# Designing a minibinder against a DUF4176 protein

A single tryptophan sits in a loop of our binding site, in company with glycines, hydrophobic strand residues and a few acidic side chains. The site belongs to a DUF4176 domain-containing protein from Bacillales, and its partner is an 85-residue minibinder.

Target sequence: MTVRFNTTALHIGEDLLPIGSVVRMEGVEPNIMIYGRKQSGIGGGDRVWDYVGCPYPQGHLSSDTNLFFDHEHIRELIFKGLETAGEIELRKELRRLTAEKN

Starting binder: QKVQYTPEGGYLANFAKIHVGISPEEFKKIIKELKSLSEEEKEKRIEEIAKEFLELYEKRQEPLSELTQKLMILFIKDSLEALAR

A model of the two together, with the target as the first chain:
Amino acid sequence: MTVRFNTTALHIGEDLLPIGSVVRMEGVEPNIMIYGRKQSGIGGGDRVWDYVGCPYPQGHLSSDTNLFFDHEHIRELIFKGLETAGEIELRKELRRLTAEKN
Amino acid sequence: QKVQYTPEGGYLANFAKIHVGISPEEFKKIIKELKSLSEEEKEKRIEEIAKEFLELYEKRQEPLSELTQKLMILFIKDSLEALAR
Repeated sequence: MTVRFNTTALHIGEDLLPIGSVVRMEGVEPNIMIYGRKQSGIGGGDRVWDYVGCPYPQGHLSSDTNLFFDHEHIRELIFKGLETAGEIELRKELRRLTAEKN
Repeated sequence: QKVQYTPEGGYLANFAKIHVGISPEEFKKIIKELKSLSEEEKEKRIEEIAKEFLELYEKRQEPLSELTQKLMILFIKDSLEALAR
């Protein structure tokens, strides 16, 4: 399998993915776009999830369509969001802050 | 309440339970019905169910704008289609 096929697989990695990333998970029918990280939901407030996302391509429809999930639940990275210096700095800070609470 | 990832649960099933008021048992019956239909009848039935889900959702939650209603129906339809495949 050498033609164009294999080279489009995106590596998930161990670090938090940037917001704007689109992922697939088993048992989750739509693709999910990540729009928040290290969040807890309204009313559910005591657990911090690695990600919150919304259906793709429909986008954010209401707070009720938010999906909270962890990095380990991701089965495929379809699109990796923008990585700026600011995003990389925030990623490190998020990991540090939530490691203290764990 | 919020929809959370679980290894056992489906995204739409959990949305339906939490925000629409459809029991897991009723949801399973809906999926079984859809899988038993021809593709033509399945498409028609999925549209009917998605509209019913939206109606029930709006009774329990704040109303949505007309455009958001249409997008919500598309999200529900896409998810039902995937489950009934």

Every structure and outcome here is computed, and none is measured. Each variant carries substitutions in the binder and is compared with the parent sequence, the best design up to that point.

## Lysine 2 to asparagine, serine 38 to asparagine, phenylalanine 75 to leucine

Is this variant a worse binder than its parent? No, it is predicted to bind better, and it becomes the parent sequence.

In helix 4, Leu75 keeps the phenylalanine's contacts with target Pro55, Gln58 and Leu61 and adds Pro30 and Thr65, perhaps because a branched chain fits better. Asn2, in the N-terminal loop, trades contact with target Gly41 for a hydrogen bond to the Ile42 backbone. Position 38 stays off the interface. No one substitution can claim the gain.

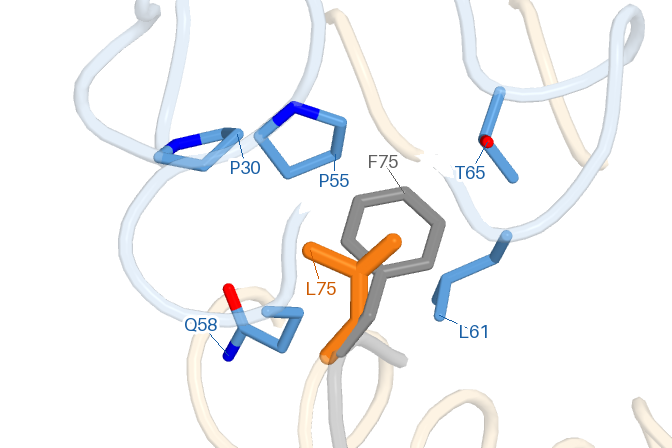
Phenylalanine 75 to leucine beside target Pro30, Pro55, Gln58, Leu61 and Thr65, with the old side chain gray, the new orange and the target blue. Each close-up shows one of several predicted models, with close polar atoms joined by dashes; the text goes by what most predictions agree on, which may be fewer bonds.

## Glutamine 4 to leucine

Could this loop substitution cost the binder some grip? Yes, the modelled grip loosens.

Leucine still lies against target Trp49 and adds Phe68, but binder Tyr11 loses target Leu67. The extra hydrophobic contact may come at the expense of fit nearby.

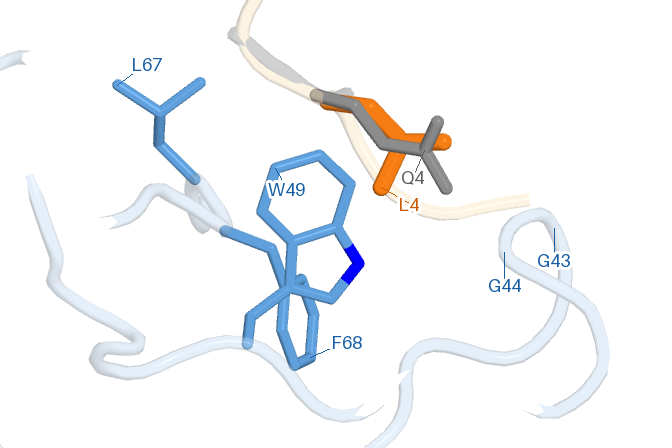
Glutamine 4 to leucine near target Trp49, Leu67 and Phe68.

## Leucine 12 to aspartate

What does an acid here in helix 1 do? Predicted binding suffers greatly.

The backbone of Leu12 hydrogen-bonds to target Glu29, so aspartate plausibly brings two negative charges together. The variant has no reliable pose in which to check this.

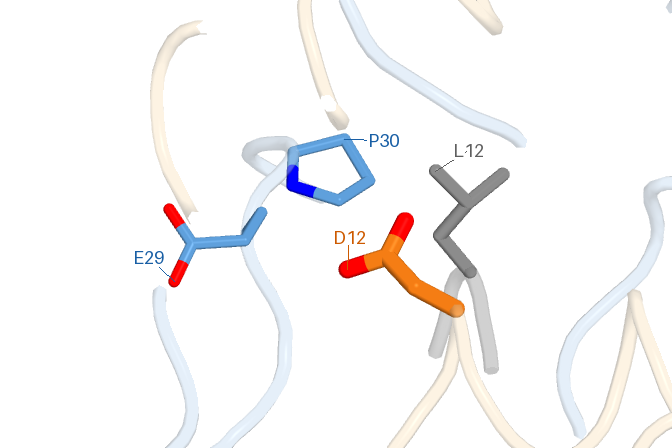
Leucine 12 to aspartate near target Glu29 and Pro30.

## Tyrosine 57 to aspartate

What should we expect from this helix 3 substitution? Binding is likely to be much weaker.

Tyr57 hydrogen-bonds to target Ser62 and Asp64 and rests against the latter. Aspartate gives that up and sets a like charge beside Asp64. Binder His19 gains a bond to Asp64, evidently too little compensation.

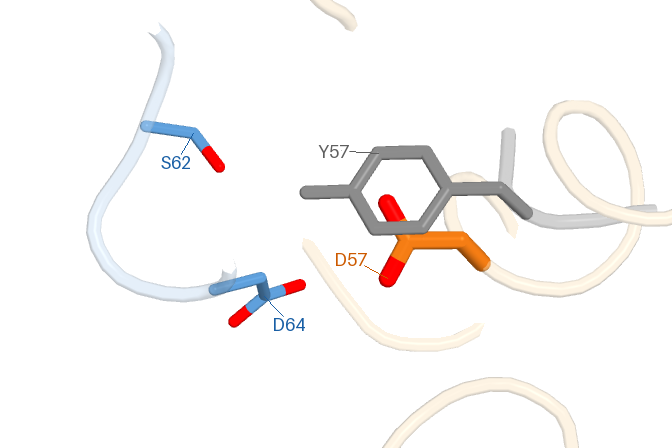
Tyrosine 57 to aspartate near target Ser62 and Asp64.

## Valine 3 to glycine, tyrosine 5 to alanine, aspartate 78 to proline

Does this variant bind worse than the parent sequence? Yes, it is predicted to bind far worse.

Alanine keeps a backbone bond to target Phe68 but loses the tyrosine's contacts with Met25, Val28, Phe69 and His73. Gly3 loses both target Leu67 and its own bond to Phe68. Pro78 drops a hydrogen bond to target Gln58 and may strain helix 4.

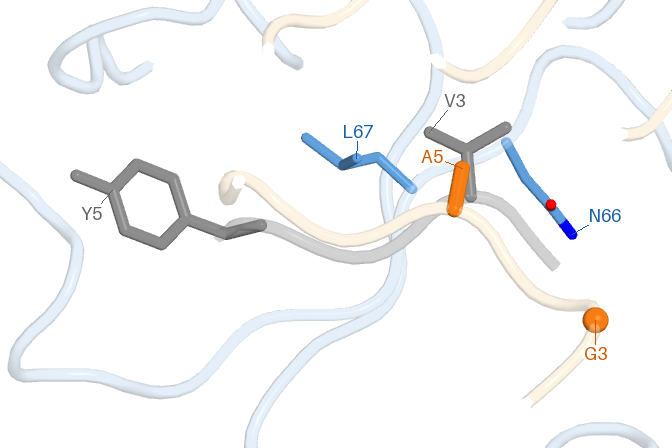
Tyrosine 5 to alanine and valine 3 to glycine near target Asn66 and Leu67, with the old binder laid onto the new pose.

## Glutamine 1 to phenylalanine, phenylalanine 15 to arginine, methionine 72 to leucine

Could these substitutions loosen the hold? Yes, the computed hold weakens sharply.

Phe15 in helix 1 lies against target Asp64 and Thr65, which arginine only grazes despite its complementary charge. Leu72 in helix 4 keeps target Leu61 but loses Thr65, and position 1 remains marginal. Uncovering Thr65 may be part of the cost.

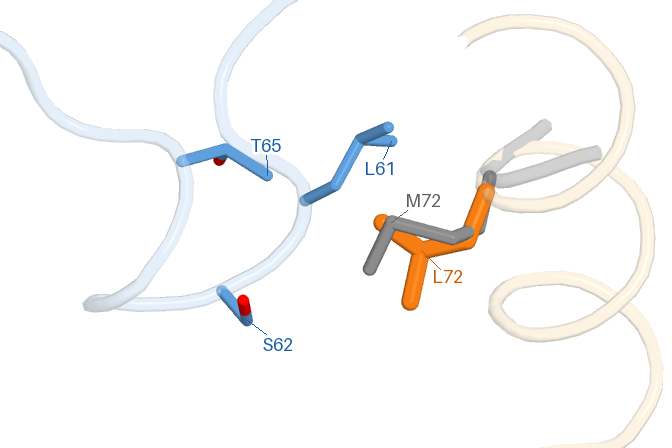
Methionine 72 to leucine near target Leu61, Ser62 and Thr65.

## Glutamate 40 to lysine, glutamate 62 to arginine, leucine 71 to glycine

How do these three affect binding? Favourably, by prediction, and the variant becomes the parent sequence.

In a loop, Arg62 forms a salt bridge with target Asp64, which the glutamate never engaged. Gly71 gives up most contact with target Leu61, while binder Leu74 gains target Gln58. Lys40 makes no lasting contact. The charge pair is an attractive explanation, though it is not tested alone.

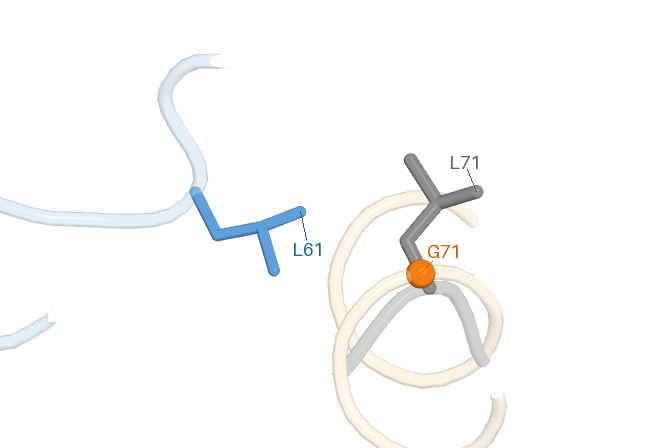
Leucine 71 to glycine beside target Leu61.

## Tyrosine 11 to histidine

What should we expect from a smaller ring in helix 1? Binding is likely impaired.

Histidine keeps hydrogen bonds to target Glu29 and the Thr65 backbone, but loses contact with Val28 and the backbone bond to Gly27. The larger ring seems to seat this target loop better.

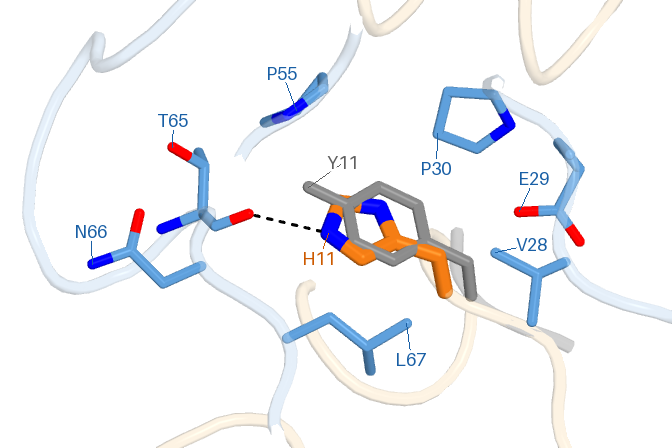
Tyrosine 11 to histidine near target Val28, Glu29, Pro30, Thr65 and Leu67.

## Asparagine 2 to glutamine, tyrosine 11 to phenylalanine, phenylalanine 15 to isoleucine

Is this a poorer binder than the parent sequence? Yes, its predicted binding is weaker.

Phe11 packs widely but has no hydroxyl for the target Thr65 backbone, and its bond to Gly27 also goes. Gln2 loses a bond to target Ser63, and Ile15 no longer reaches target Asp64. Any of these losses could contribute.

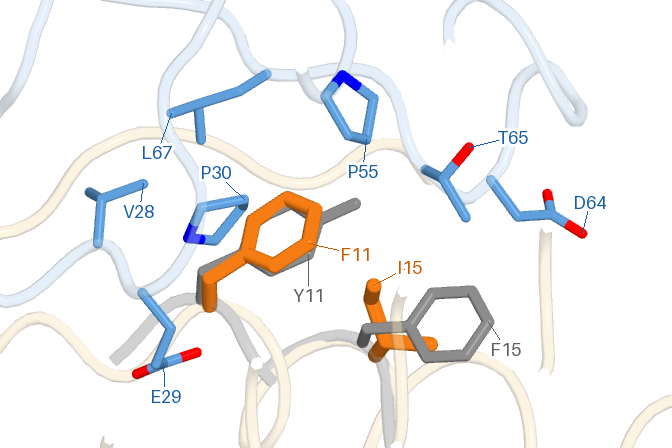
Tyrosine 11 to phenylalanine and phenylalanine 15 to isoleucine near target Val28, Pro30, Asp64, Thr65 and Leu67.

## Valine 3 to leucine

Could this loop substitution cost some grip? No, the modelled grip tightens, and leucine is carried forward in the parent sequence.

Leu3 keeps the backbone bond to target Phe68 but loses contact with Leu67. Next door, Asn2 gains packing and a backbone-to-backbone bond with target Ile42. The benefit may therefore lie in how the loop settles.

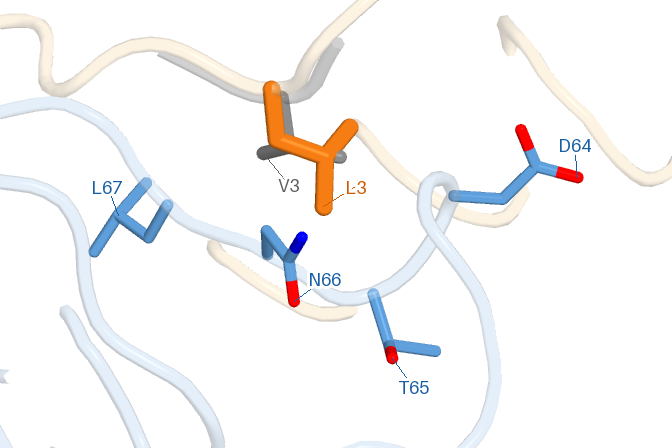
Valine 3 to leucine near target Asp64, Thr65, Asn66 and Leu67.

## Glutamine 4 to methionine, phenylalanine 15 to aspartate, methionine 72 to valine

What is the effect of this combination? Predicted binding suffers badly.

Met4 adds target Gly41 and Phe68 to its Trp49 contact. However, Asp15 and Val72 both lose target Thr65, and Asp15 only brushes the like-charged Asp64. Binder Tyr57 also loses its bond to target Ser62. Losses around this short target helix probably dominate.

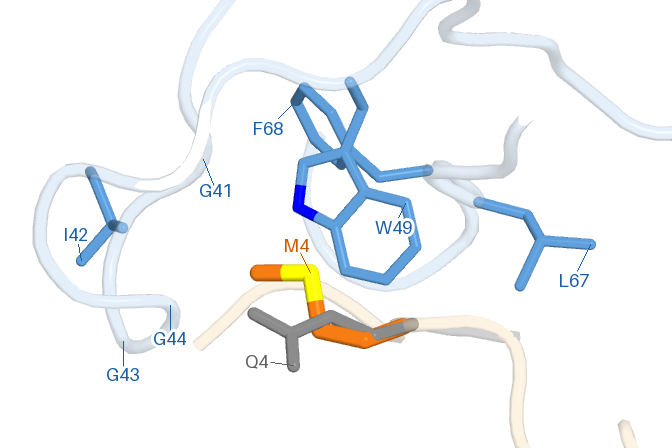
Glutamine 4 to methionine near target Gly41, Trp49 and Phe68.

## Tyrosine 11 to histidine, leucine 75 to threonine, alanine 82 to asparagine

How should this variant compare with its parent? It is expected to bind much more weakly.

This time His11 loses the hydrogen bonds to target Glu29 and Thr65. Thr75 bonds to target Gln58 but abandons Pro30, Leu61 and Thr65, while Asn82 touches Glu29 as alanine does. Histidine already scores a predicted loss alone, and a small polar residue at 75 may deepen it.

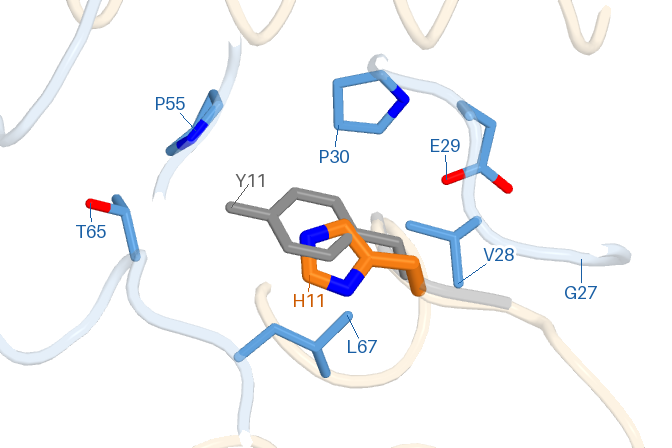
Tyrosine 11 to histidine near target Gly27, Val28, Glu29, Pro30, Thr65 and Leu67.

## Glutamine 1 to isoleucine, tyrosine 5 to glutamate, phenylalanine 15 to leucine

Is the binder worse for these substitutions? Yes, it is predicted to be far worse.

Glu5 loses all the tyrosine's contacts, as we might expect of a charge on a largely hydrophobic patch. The loop seems to slip: Ile1 now makes backbone bonds to target Asn66 and Phe68, and Asn2 leaves target Ile42. Leu15 retains the phenylalanine's partners.

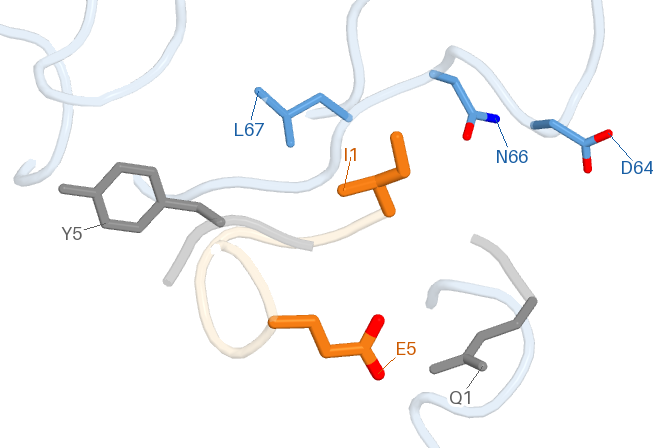
Tyrosine 5 to glutamate and glutamine 1 to isoleucine near target Asp64, Asn66 and Leu67, with the old binder laid onto the new pose.

## Leucine 3 to valine, leucine 12 to glutamate, glutamine 61 to tyrosine

Might this variant lose some grip? Yes, the computed loss is large.

No dependable pose emerges, so we must reason from the parent. Val3 undoes a predicted gain, and binder position 61 only skims target Asp64. Glu12 is the chief suspect, since it again places an acid near target Glu29.

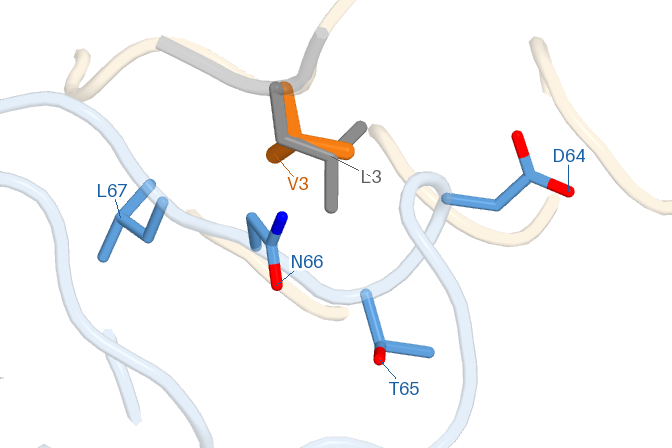
Leucine 3 to valine near target Asp64, Thr65, Asn66 and Leu67.

## Glutamine 61 to leucine, glycine 71 to alanine, leucine 75 to phenylalanine

How does binding respond here? Very unfavourably, according to the prediction.

Binder positions 61 and 71 stay marginal. Phe75 misses target Thr65, and the distant Asn2 loses part of its hold on target Ile42 and its bond to Ser63. This agrees with a preference for leucine at 75, but the contacts hardly explain so large a drop.

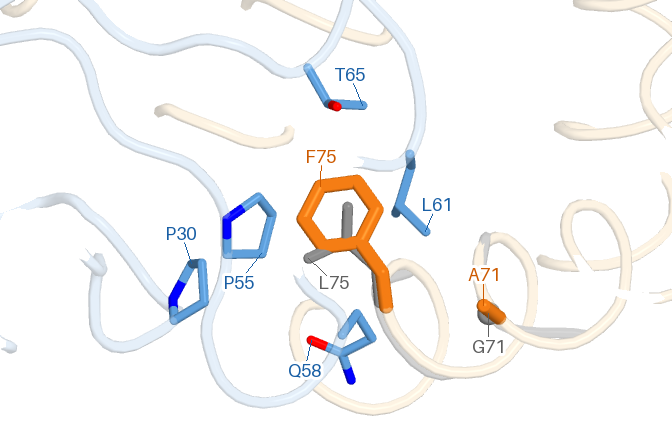
Leucine 75 to phenylalanine and glycine 71 to alanine near target Pro30, Pro55, Gln58, Leu61 and Thr65.

## Asparagine 2 to glutamate, leucine 12 to tyrosine, aspartate 78 to serine

What do we expect relative to the parent sequence? Binding is likely weaker.

Glu2 keeps the packing but loses the bond to target Ser63 and one of the bonds to Ile42. Tyr12 retains its backbone bond to target Glu29, though neighbouring Tyr11 does not. Position 78 stays peripheral. The thinner hydrogen-bond network may account for the loss.

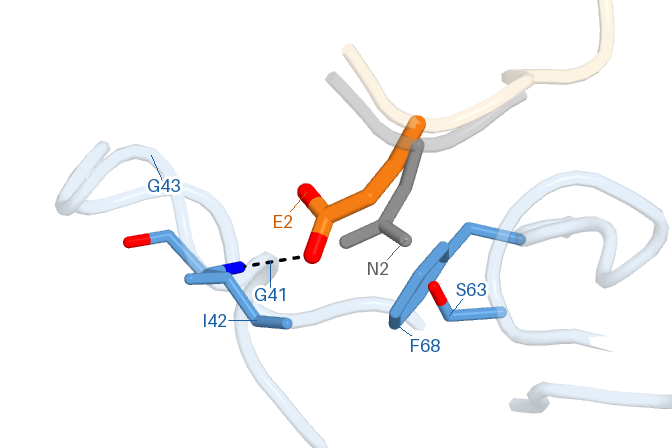
Asparagine 2 to glutamate near target Gly41, Ile42, Ser63 and Phe68.

## Asparagine 2 to lysine, leucine 3 to valine, tyrosine 5 to phenylalanine

Do these loop substitutions make a worse binder? Yes, predicted binding falls steeply.

Lys2 and Val3 make no lasting contact. Phe5 keeps the tyrosine's packing but loses its backbone bond to target Phe68. The starting design holds its loop with the same lysine and valine, so the combination may be at fault.

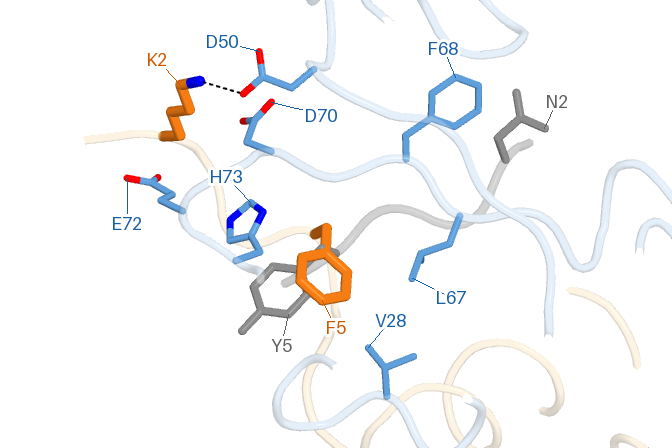
Tyrosine 5 to phenylalanine and asparagine 2 to lysine near target Val28, Leu67, Phe68 and His73.

## Leucine 83 to valine

Could shortening this side chain cost any grip? No, the modelled grip stays about the same, and the parent sequence is kept.

Both residues touch target Glu29 from the end of helix 4, where the exact size appears to matter little.

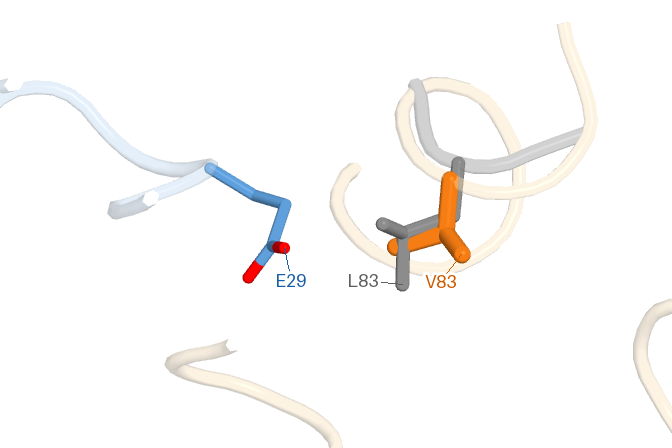
Leucine 83 to valine beside target Glu29.

## Tyrosine 5 to serine, tyrosine 11 to asparagine, leucine 75 to valine

What effect do these smaller side chains have? Predicted binding suffers severely.

Each parent residue touches several target residues, and shrinking all three probably removes too much packing. With no trustworthy pose, we cannot divide the loss among them.

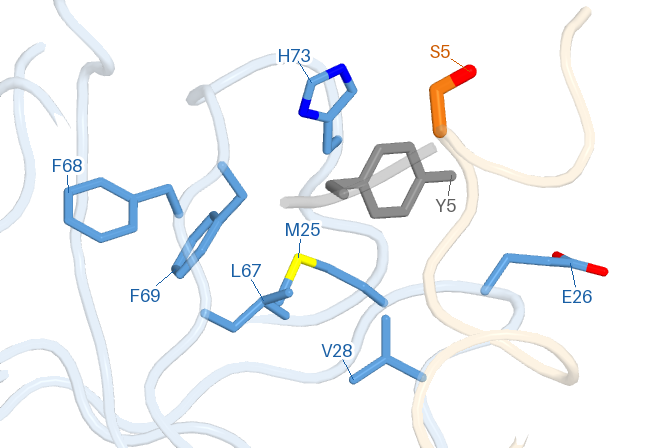
Tyrosine 5 to serine near target Met25, Val28, Phe69 and His73, with the variant laid onto the earlier design's pose.

## What the target asks of a binder

The best design is the variant that introduces valine 3 to leucine. It also inherits Asn2, Asn38, Lys40, Arg62, Gly71 and Leu75, and is predicted, with a confident interface, to bind far better than the start.

Final binder: QNLQYTPEGGYLANFAKIHVGISPEEFKKIIKELKSLNEKEKEKRIEEIAKEFLELYEKRQRPLSELTQKGMILLIKDSLEALAR

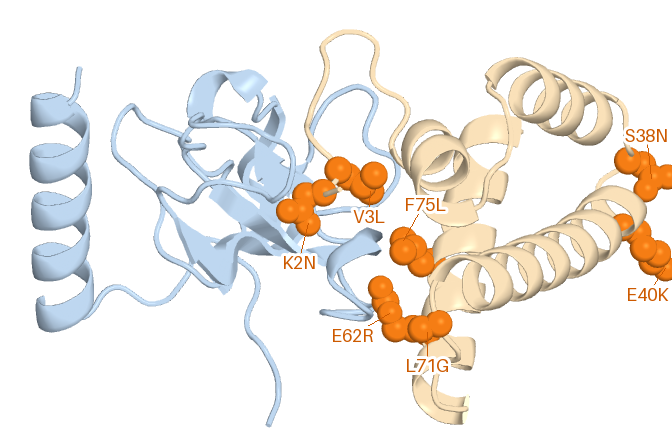
The final complex, with the target pale blue, the binder pale orange and side chains that differ from the start as orange spheres.

The predictions favor an N-terminal loop whose backbone pairs with target Ile42 and Phe68, carrying asparagine at 2, leucine at 3 and glutamine at 4, beside target Trp49. They favor two tyrosines: Tyr5 on target Met25, Val28, Phe69 and His73, and Tyr11 spanning the Gly27 to Pro30 loop and Thr65. Hydrophobic Phe15, Met72 and Leu75 surround target Thr65, with the last two also covering Leu61. Target Asp64 is met by a hydrogen bond from Tyr57 and a positive charge from Arg62.

They disfavor acids at binder position 12, near target Glu29, and at 57 and probably 15, near target Asp64. Variants with small or charged residues in place of either anchoring tyrosine also fare poorly. Several of these preferences rest on combined substitutions, so they are less certain than those tested singly.